Designing an antibody Fv against a DUF5615 protein

An arginine on a helix, with glutamates one turn away on either side, marks the site on our target, a DUF5615 domain-containing protein from Leptonema illini. The binder is an antibody Fv of 231 residues. Every structure here is a computer model, and every effect on binding is a judgement drawn from the modelled interface rather than a measurement.

Target sequence: MKLLLDSCIGRSAVHYLRSKGLEVVWAVEWGRDPGDKEMLRYAFENDAVLVTLDKDFGELAIVYGVLHAGIIRLTGIKSSEQGPFCKRILEKHPVDLKNRAIITASPDRIRIRLPED

Starting design: VH: QVQLVQSGAEVKKPGESLKISCKGSGYDVTTQSFGWVRQKPGKGLEWVGIISASNSQKRYSPSFQGLVTFSADKSSSTAYLQWSSLQASDTAIYYCARRSPAPFRSSLSVWGQGTTVTVSS VL: QSVLTQPPSASGTPGQRVTISCSGGSSDIADEDVNWYQQLPATAPKLLIYNNNERPSGVSDRFSGSKSGTSASLAISGLQSVDEADYFCAAYQFLTNNVLFGGGTKLTVL

The predicted pose of the binder on its target:
Amino acid sequence: MKLLLDSCIGRSAVHYLRSKGLEVVWAVEWGRDPGDKEMLRYAFENDAVLVTLDKDFGELAIVYGVLHAGIIRLTGIKSSEQGPFCKRILEKHPVDLKNRAIITASPDRIRIRLPED
Amino acid sequence: QVQLVQSGAEVKKPGESLKISCKGSGYDVTTQSFGWVRQKPGKGLEWVGIISASNSQKRYSPSFQGLVTFSADKSSSTAYLQWSSLQASDTAIYYCARRSPAPFRSSLSVWGQGTTVTVSS
Amino acid sequence: QSVLTQPPSASGTPGQRVTISCSGGSSDIADEDVNWYQQLPATAPKLLIYNNNERPSGVSDRFSGSKSGTSASLAISGLQSVDEADYFCAAYQFLTNNVLFGGGTKLTVL
Repeated sequence: MKLLLDSCIGRSAVHYLRSKGLEVVWAVEWGRDPGDKEMLRYAFENDAVLVTLDKDFGELAIVYGVLHAGIIRLTGIKSSEQGPFCKRILEKHPVDLKNRAIITASPDRIRIRLPED
Repeated sequence: QVQLVQSGAEVKKPGESLKISCKGSGYDVTTQSFGWVRQKPGKGLEWVGIISASNSQKRYSPSFQGLVTFSADKSSSTAYLQWSSLQASDTAIYYCARRSPAPFRSSLSVWGQGTTVTVSS
Repeated sequence: QSVLTQPPSASGTPGQRVTISCSGGSSDIADEDVNWYQQLPATAPKLLIYNNNERPSGVSDRFSGSKSGTSASLAISGLQSVDEADYFCAAYQFLTNNVLFGGGTKLTVL
């Protein structure tokens, strides 16, 4: 499973996820700000699950129907925990993500929205 | 290097069905998105739409919604374009093209050779 | 249906510099990257310029692209008879997931 991590996801999460054998692309390493459009385009074209803190990606997907390959939005999760939390979601919900789910996760709950079309 | 090989030319009559193919080859084609482009005789390029072979997500241009159907087979890296009932106005060359996977590059980087579809009585 | 505007034809003599314009109507050309495709007679289109001004490997540095506001331009320096072709600009329309093509410019080398 390939991941695209938003620039707001910390380096500790990137290091953790790579150490677990996951293929991780981190937008910071591109050397310039891609913006929301390029993030979603790249995620779709590379079949990469987009990991972000920002609700705007989910809104683009739901309201405007922008193509993607699954979205994990982390909320209320400190940077040292983002990697382990993301890995648990990938392990628990791989089928949902393959079906382009938008998963919003906090320490206390996980919400899963599947696309209607 | 990636190559796209399309099925051969077709001569059809109005009302007949048709399914044409585009097969990707070269290394690392498992996450390939296929764009379809129409070119009527003597005319420019028209976007038909896109399909992902990896998860079968698709988007049609509004002008083609309901007129064609996309499908894909991930195991063979092949995309398909179908008509249930051809019309003479469907006479054209149909290209498939690969969307670039590279960051900051929203281009059609590799093109198939085209499939000529002729619809006449 | 084209939504990017190109002149239908352009011409020049060998050695000259020719430019081909591409402008958007209400499209997002300013916010999107512009690509250029060359179509030689009886062949498939070929990517010539991507990301407004970048060349794929194997494309001559006689070809250059630029973009300003809602207008893009392809320039061909040192014009050669082998440059005689149709040229299409294109842009990705993010919100609709469509590719917008220009109507194409037939370049004649005199």

Binder residues carry H: for the heavy chain or L: for the light chain, and target residues have no prefix. Numbering runs sequentially along each chain rather than by an antibody convention. At the start, CDR-H3 lies along the helix bearing Glu38, Arg41 and Glu45, CDR-H2 meets Phe44 and Asp47, and the light chain covers Lys37 and a hydrophobic patch around Leu60. Each trial is built on, and compared with, the best design so far, called the template.

Trial 1. H:Phe104Ser changes a CDR-H3 residue that rests against Trp30, Arg32, Pro34 and Glu38 and hydrogen-bonds to Glu38 through its backbone. With this substitution, the binder is expected to bind less tightly. Serine keeps the backbone bond but none of the packing. New contacts from H:Ser33 to Phe44 and H:Ser54 to Asp47 apparently cannot replace the surface that the ring buried. The template stays.

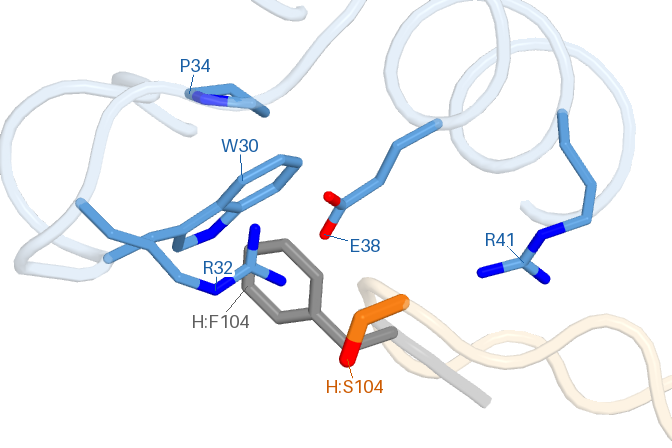
H:Phe104Ser beside Trp30, Arg32, Pro34, Glu38 and Arg41, with the old side chain gray, the new one orange and the target's residues blue. Each close-up shows one of several predicted models, with close polar atoms joined by dashes; a bond that most other predictions lack is treated as absent in the text.

Trial 2. H:Ala102Ser adds a hydroxyl to a CDR-H3 residue whose backbone hydrogen-bonds to Arg41. Should it be adopted, the target is predicted to be held more weakly, so the alanine remains. The serine has no lasting contact. H:Arg99 now touches Arg41, but the backbone bonds from H:Ser100 to Arg41 and H:Pro101 to Asn46 disappear, as does the bond from H:Gln57 to Arg100. The hydroxyl may favor a different loop shape.

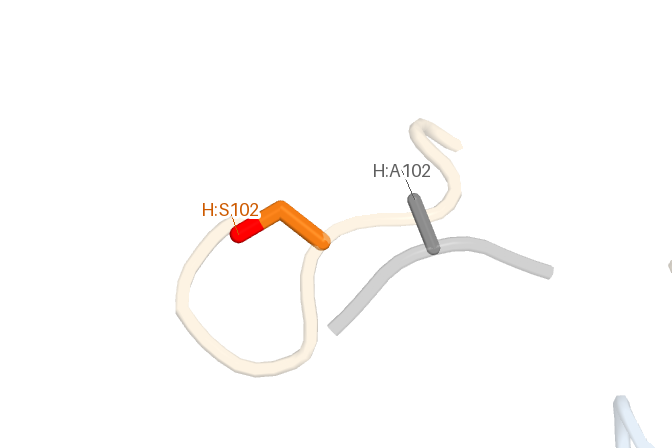
H:Ala102Ser, with no target residue near enough to be drawn.

Trial 3. H:Arg59Tyr + H:Phe104Tyr alters two loops. In CDR-H2, H:Arg59 hydrogen-bonds to the Gly65 backbone and lies against Leu67, while H:Phe104 covers the patch between Trp30 and Glu38. If the binder is given both tyrosines, it will likely bind the target far worse. No reliable placement emerges for the complex, so there are no new contacts to interpret, and neither substitution can be singled out. Both are dropped.

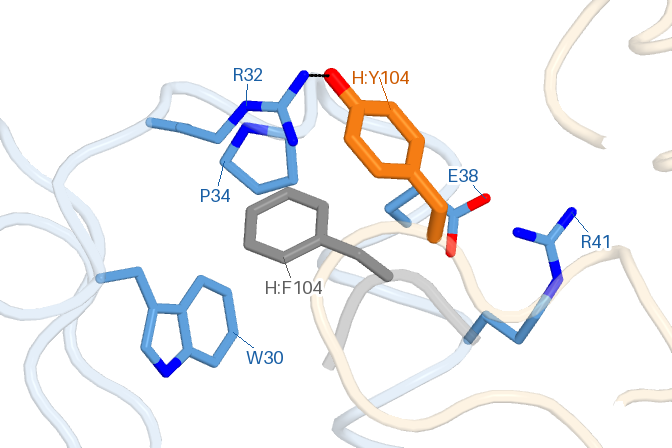
H:Phe104Tyr, one of the two substitutions, with Trp30, Arg32, Pro34, Glu38 and Arg41.

Trial 4. H:Ser52Lys lengthens a CDR-H2 residue that touches only Phe44. Once it is made, the modelled interaction with the target is strengthened. The lysine still lies against Phe44, but also hydrogen-bonds to the backbone of Phe44 and Glu45 and forms a salt bridge with Asp47. Carbonyls at the end of a helix and a nearby carboxylate make a natural home for a positive charge, which probably explains the gain. Elsewhere, H:Ser54 bonds to Asp47 and the L:Asp31 backbone to Lys37, while H:Gln57 loses its bond to Arg100. This design becomes the template.

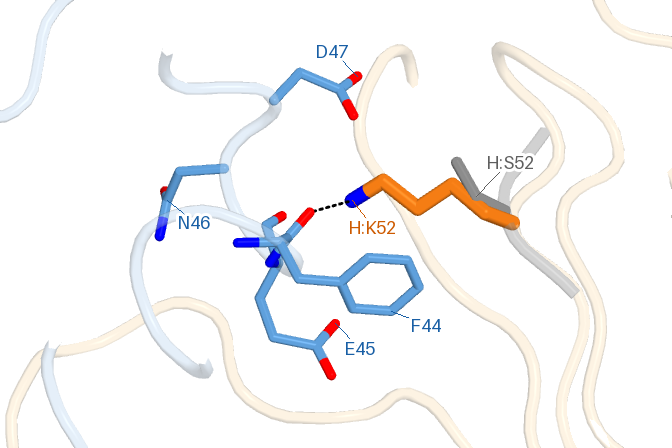
H:Ser52Lys with Phe44, Glu45, Asn46 and Asp47.

Trial 5. H:Ser54Leu + H:Ser100Ile replaces a CDR-H2 serine that hydrogen-bonds to Asp47 and a CDR-H3 serine whose backbone bonds to Arg41. The variant is predicted to behave as a compromised binder and is set aside. Leucine touches Asp47 but cannot hydrogen-bond with its side chain, and isoleucine makes no stable contact. H:Arg99 comes close to the like-charged Arg41, and contacts with Asp47, His68 and Lys37 are lost elsewhere. Either hydrophobic replacement could be responsible.

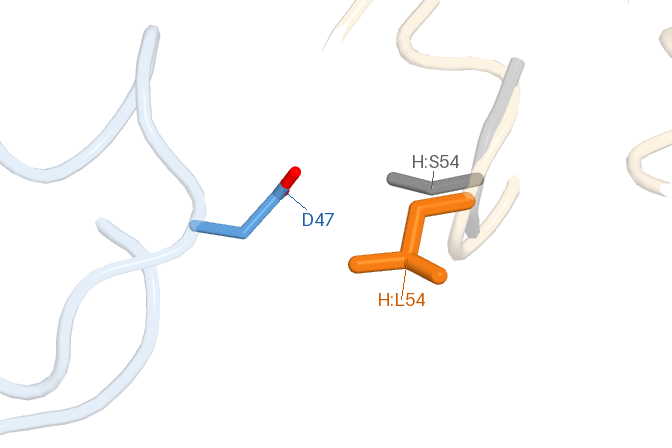
H:Ser54Leu, one of the two substitutions, next to Asp47.

Trial 6. H:Ser33Ala removes the hydroxyl from a CDR-H1 residue that hydrogen-bonds to Glu45. With the alanine, the binder is expected to bind less tightly. The methyl group only grazes Glu45, and H:Gln57 loses its bond to the His68 backbone, although L:Tyr92 gains contact with Arg41. The simplest reading is that the Glu45 carboxylate needs a hydrogen-bond donor here. The template keeps its serine.

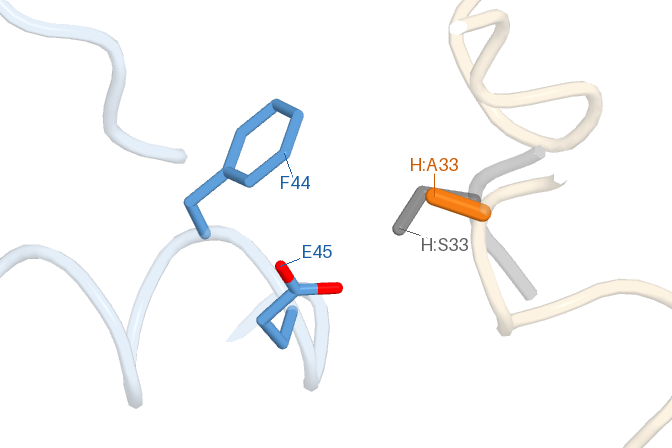
H:Ser33Ala with Phe44 and Glu45.

Trial 7. H:Phe104Lys puts a flexible, charged chain in place of the ring that meets Trp30, Arg32, Pro34 and Glu38. Should it be adopted, the modelled hold on the target will be weaker. Lysine preserves the backbone bond and most of the packing, but misses Trp30 and brings its charge near Arg32. It forms no salt bridge with Glu38, so repulsion and lost aromatic contact probably go uncompensated. The substitution is not kept.

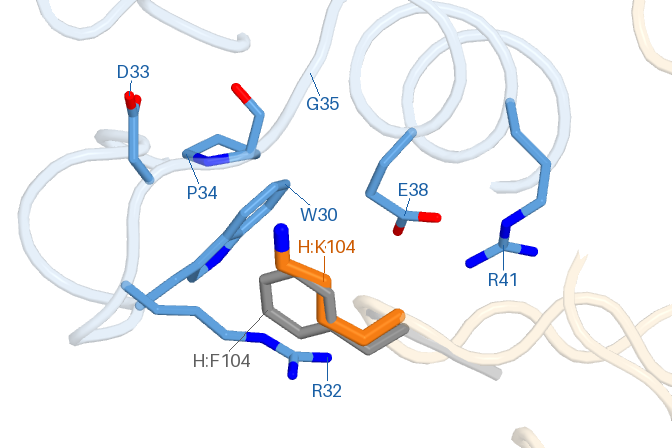
H:Phe104Lys among Trp30, Arg32, Pro34, Glu38 and Arg41.

Trial 8. H:Ala102Val + H:Arg105His changes two CDR-H3 residues. The alanine bonds to Arg41 through its backbone, and in this template the arginine only skims Glu38 and Arg41. If the binder is given this pair, it will likely bind the target about as well as before. Valine retains the backbone bond, histidine makes its own backbone bond to Arg41, and L:Tyr92 also touches that residue. Main-chain bonds can survive a change of side chain if the loop holds its shape, though opposing effects could also cancel here. The template is unchanged.

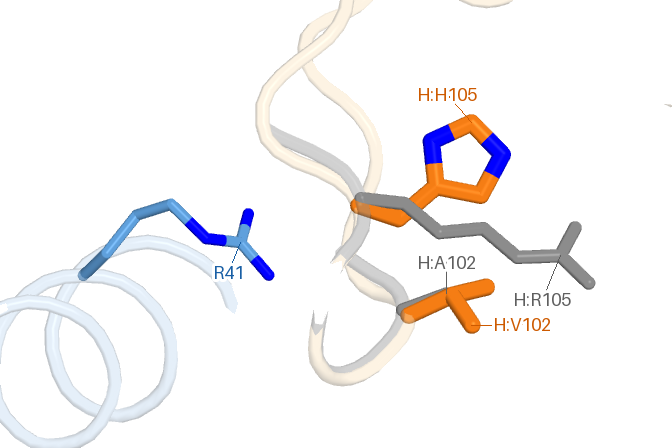
H:Ala102Val + H:Arg105His around Arg41.

Trial 9. H:Phe104Leu offers a branched aliphatic side chain to the surface where the ring touches Trp30, Arg32, Pro34 and Glu38. Once it is made, the predicted interaction is severely undermined, and it is discarded. Leucine reaches only Arg32 and Glu38 and loses the backbone bond to Glu38. The backbone bonds from H:Pro101 to Asn46 and H:Ala102 to Arg41 go too. Hydrophobicity alone seems insufficient, and the flat ring may help seat the whole loop.

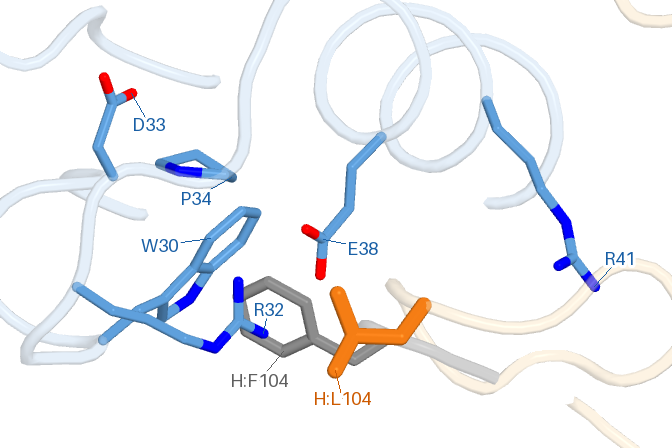
H:Phe104Leu with Trp30, Arg32, Pro34, Glu38 and Arg41.

Trial 10. H:Ala102Trp + L:Asn51Lys enlarges the alanine whose backbone bonds to Arg41 and adds charge at a CDR-L2 position that just brushes Arg32. The variant is computed to be a badly compromised binder, and its position on the target is uncertain. Tryptophan might crowd the loop, or lysine might repel Arg32, but no dependable contacts are available to test either idea. Neither is carried forward.

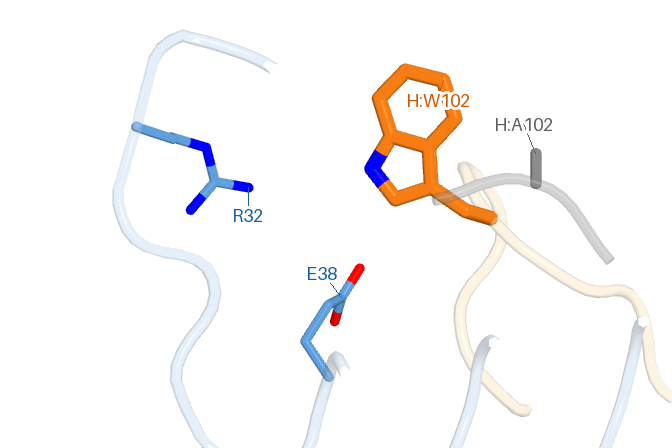
H:Ala102Trp, one of the two substitutions, with Arg32 and Glu38.

Trial 11. H:Phe104Arg exchanges the ring lying against Trp30, Arg32, Pro34 and Glu38 for a side chain with a flat, charged tip. With arginine here, the binder is expected to bind less tightly. The backbone bond and packing at Glu38 remain, but Trp30 and Pro34 are released and the charge sits close to Arg32. As with lysine, like charge and poorer coverage are the likely costs. Phenylalanine stays.

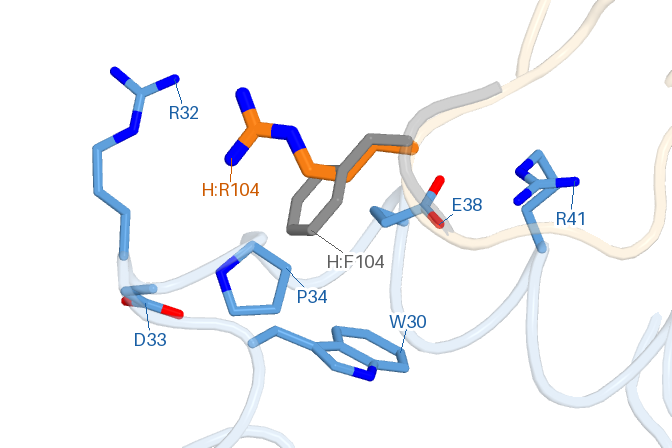
H:Phe104Arg with Trp30, Arg32, Pro34, Glu38 and Arg41.

Trial 12. H:Arg105Trp replaces a CDR-H3 residue that has only marginal contact with Glu38 and Arg41. Should it be adopted, the target is predicted to be held far more weakly. Tryptophan hardly meets Arg41, and the backbone bonds from H:Ser100 and H:Ala102 to Arg41 and from H:Phe104 to Glu38 vanish, despite a new salt bridge from L:Asp33 to Arg41. Since histidine was tolerated in trial 8, bulk that displaces the loop is a likelier cause than lost charge. The template stands.

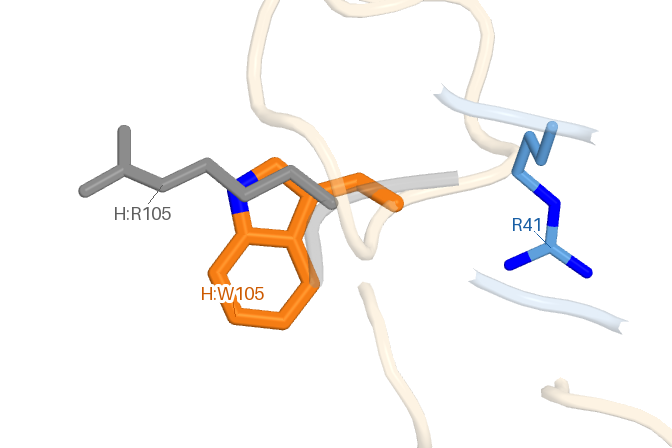
H:Arg105Trp near Arg41.

Trial 13. H:Ser106Pro changes a CDR-H3 residue that rests against Arg41. If the binder is given this proline, it will likely bind the target much worse. The modelled complex has no trustworthy arrangement, so contacts cannot explain the result. Proline restricts the backbone and removes its amide hydrogen, either of which could distort the loop. The serine is retained.

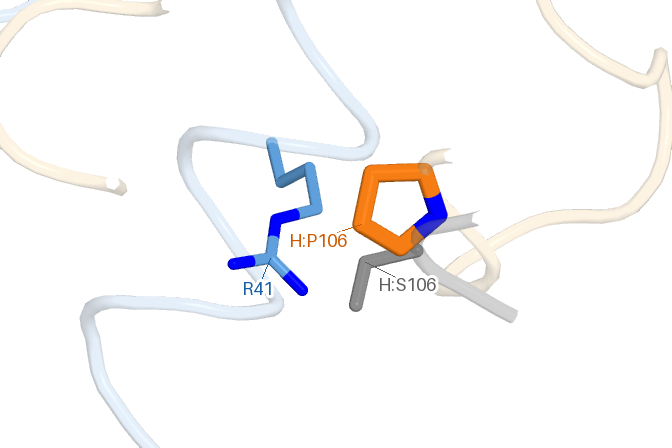
H:Ser106Pro near Arg41.

Trial 14. H:Pro103Tyr + H:Phe104Leu rebuilds the tip of CDR-H3, where proline lies against Trp30 and Tyr42 and phenylalanine spans Trp30, Arg32, Pro34 and Glu38. Once both are made, the computed interaction is greatly weakened, and the pair is dropped. Neither new residue keeps a steady contact. L:Asp33 pairs with Arg41, but the backbone bonds of H:Ser100, H:Pro101 and H:Ala102 are lost. Leucine alone was already very costly, so we learn only that tyrosine does not rescue it.

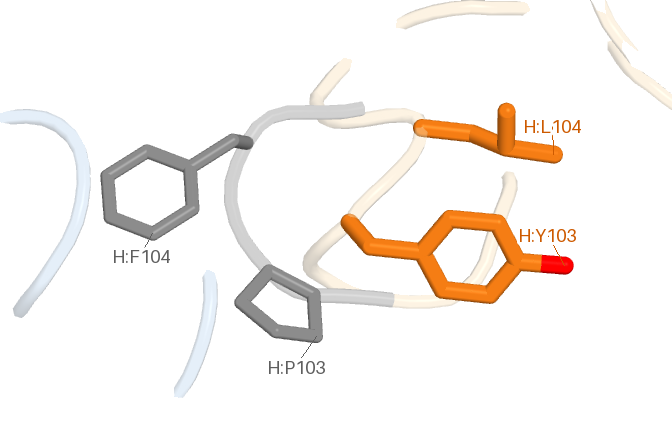
H:Pro103Tyr + H:Phe104Leu, with the old binder laid onto the new pose and no target residue close enough to draw.

Trial 15. H:Ser100Leu + L:Asp31Leu changes residues in CDR-H3 and CDR-L1 whose backbones bond to Arg41 and Lys37, respectively. The variant is predicted to be a much poorer binder, with no well-defined placement, and is not kept. Trial 5 also puts a large hydrophobic residue at H:100 and loses ground, but both trials include a second substitution, so the cause remains open.

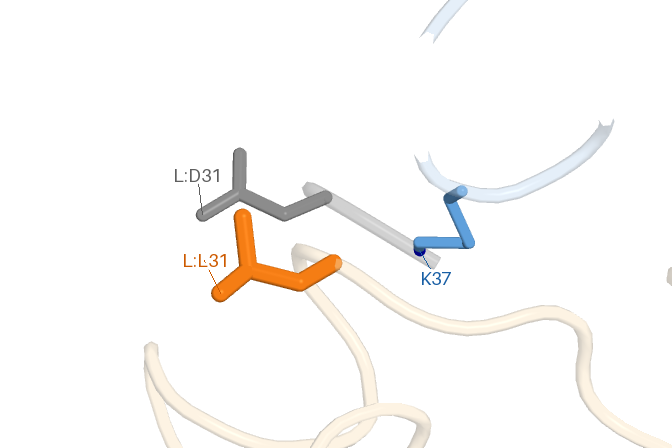
L:Asp31Leu, one of the two substitutions, beside Lys37.

Trial 16. H:Pro103Phe + H:Ser106Gly replaces the proline against Trp30 and Tyr42 and the serine against Arg41. With this pair, the binder is expected to bind far less tightly. The new ring meets Trp30, Arg32 and Glu38 but leaves Tyr42, and glycine scarcely reaches Arg41. H:Arg105 gains a salt bridge to Glu38 but approaches Arg32, H:Arg99 approaches Arg41, and the backbone bonds of H:Ser100 and H:Pro101 break. Both substitutions add backbone freedom, which may let the loop rearrange. The template stays.

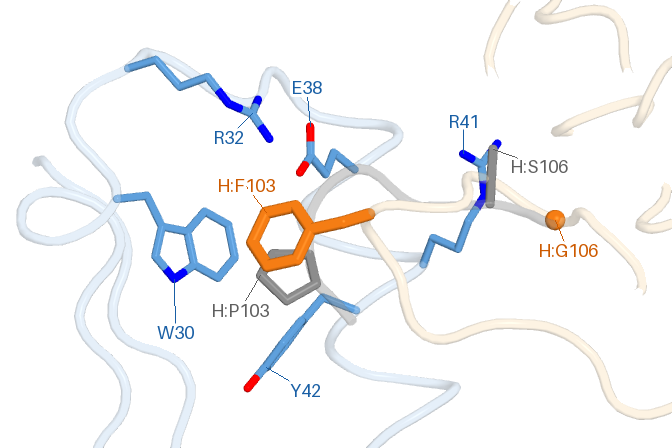
H:Pro103Phe + H:Ser106Gly with Trp30, Arg32, Glu38, Arg41 and Tyr42.

Trial 17. H:Ser33Thr + H:Pro101Asn changes the CDR-H1 serine bonded to Glu45 and the CDR-H3 proline whose backbone bonds to Asn46. Should the pair be adopted, the target is predicted to be held more tightly. Threonine preserves the bond to Glu45. Asparagine keeps the backbone bond, adds a side-chain bond to Asn46, and nestles against Glu45 and Asn46. H:Gln57 trades its bond to His68 for one to Arg100, and H:Arg99 loses some packing on Glu45. The added polar fit is a plausible reason, but neither substitution is tested alone. Both enter the template.

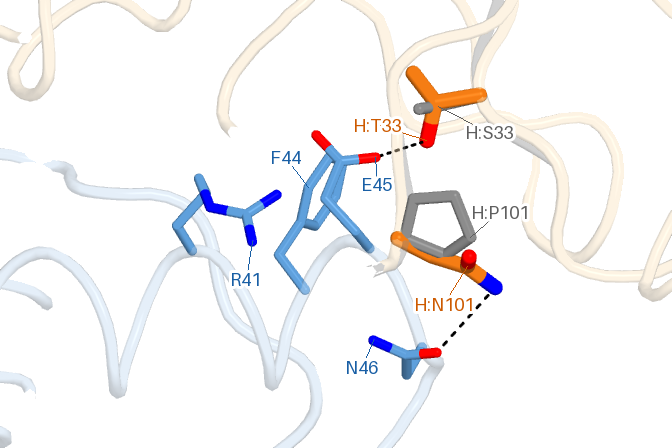
H:Ser33Thr + H:Pro101Asn with Arg41, Phe44, Glu45 and Asn46.

The best design overall carries H:Ser33Thr + H:Ser52Lys + H:Pro101Asn. It is predicted to bind far better than the starting design, and its interface is modelled with confidence.

Final design: VH: QVQLVQSGAEVKKPGESLKISCKGSGYDVTTQTFGWVRQKPGKGLEWVGIIKASNSQKRYSPSFQGLVTFSADKSSSTAYLQWSSLQASDTAIYYCARRSNAPFRSSLSVWGQGTTVTVSS VL: QSVLTQPPSASGTPGQRVTISCSGGSSDIADEDVNWYQQLPATAPKLLIYNNNERPSGVSDRFSGSKSGTSASLAISGLQSVDEADYFCAAYQFLTNNVLFGGGTKLTVL

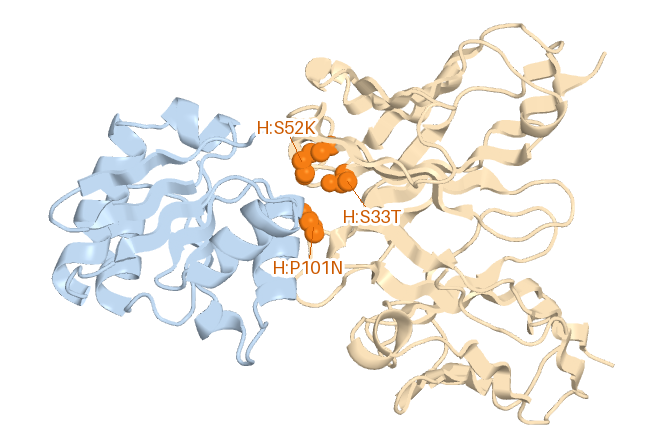
The final complex, with the target pale blue, the binder pale orange and the side chains that differ from the start as orange spheres.

What does this target want from a binder? Around Phe44, Glu45, Asn46 and Asp47, the predictions favor polar side chains with defined partners: lysine at H:52, a hydroxyl at H:33, and asparagine at H:101, the last supported only alongside H:Thr33. H:Ser54 bonds to Asp47, and H:Arg99 forms a salt bridge with Glu45.

Along Arg41 and Glu38, they favor a CDR-H3 shape that preserves its backbone hydrogen bonds. That means keeping H:Ser100, H:Pro103 and H:Ser106, a small nonpolar residue at H:102, and above all phenylalanine at H:104, against Trp30 and Pro34. The light chain supplies a salt bridge from L:Glu32 to Lys37 and hydrophobic contacts through L:Phe94 and L:Leu95, although no trial tests these positions.

The predictions argue against serine, leucine or a positive charge at H:104, serine at H:102, alanine at H:33, tryptophan at H:105 and proline at H:106. Even a CDR-H3 side chain that makes little contact deserves care, because changing it can cost its neighbors their modelled bonds to the target.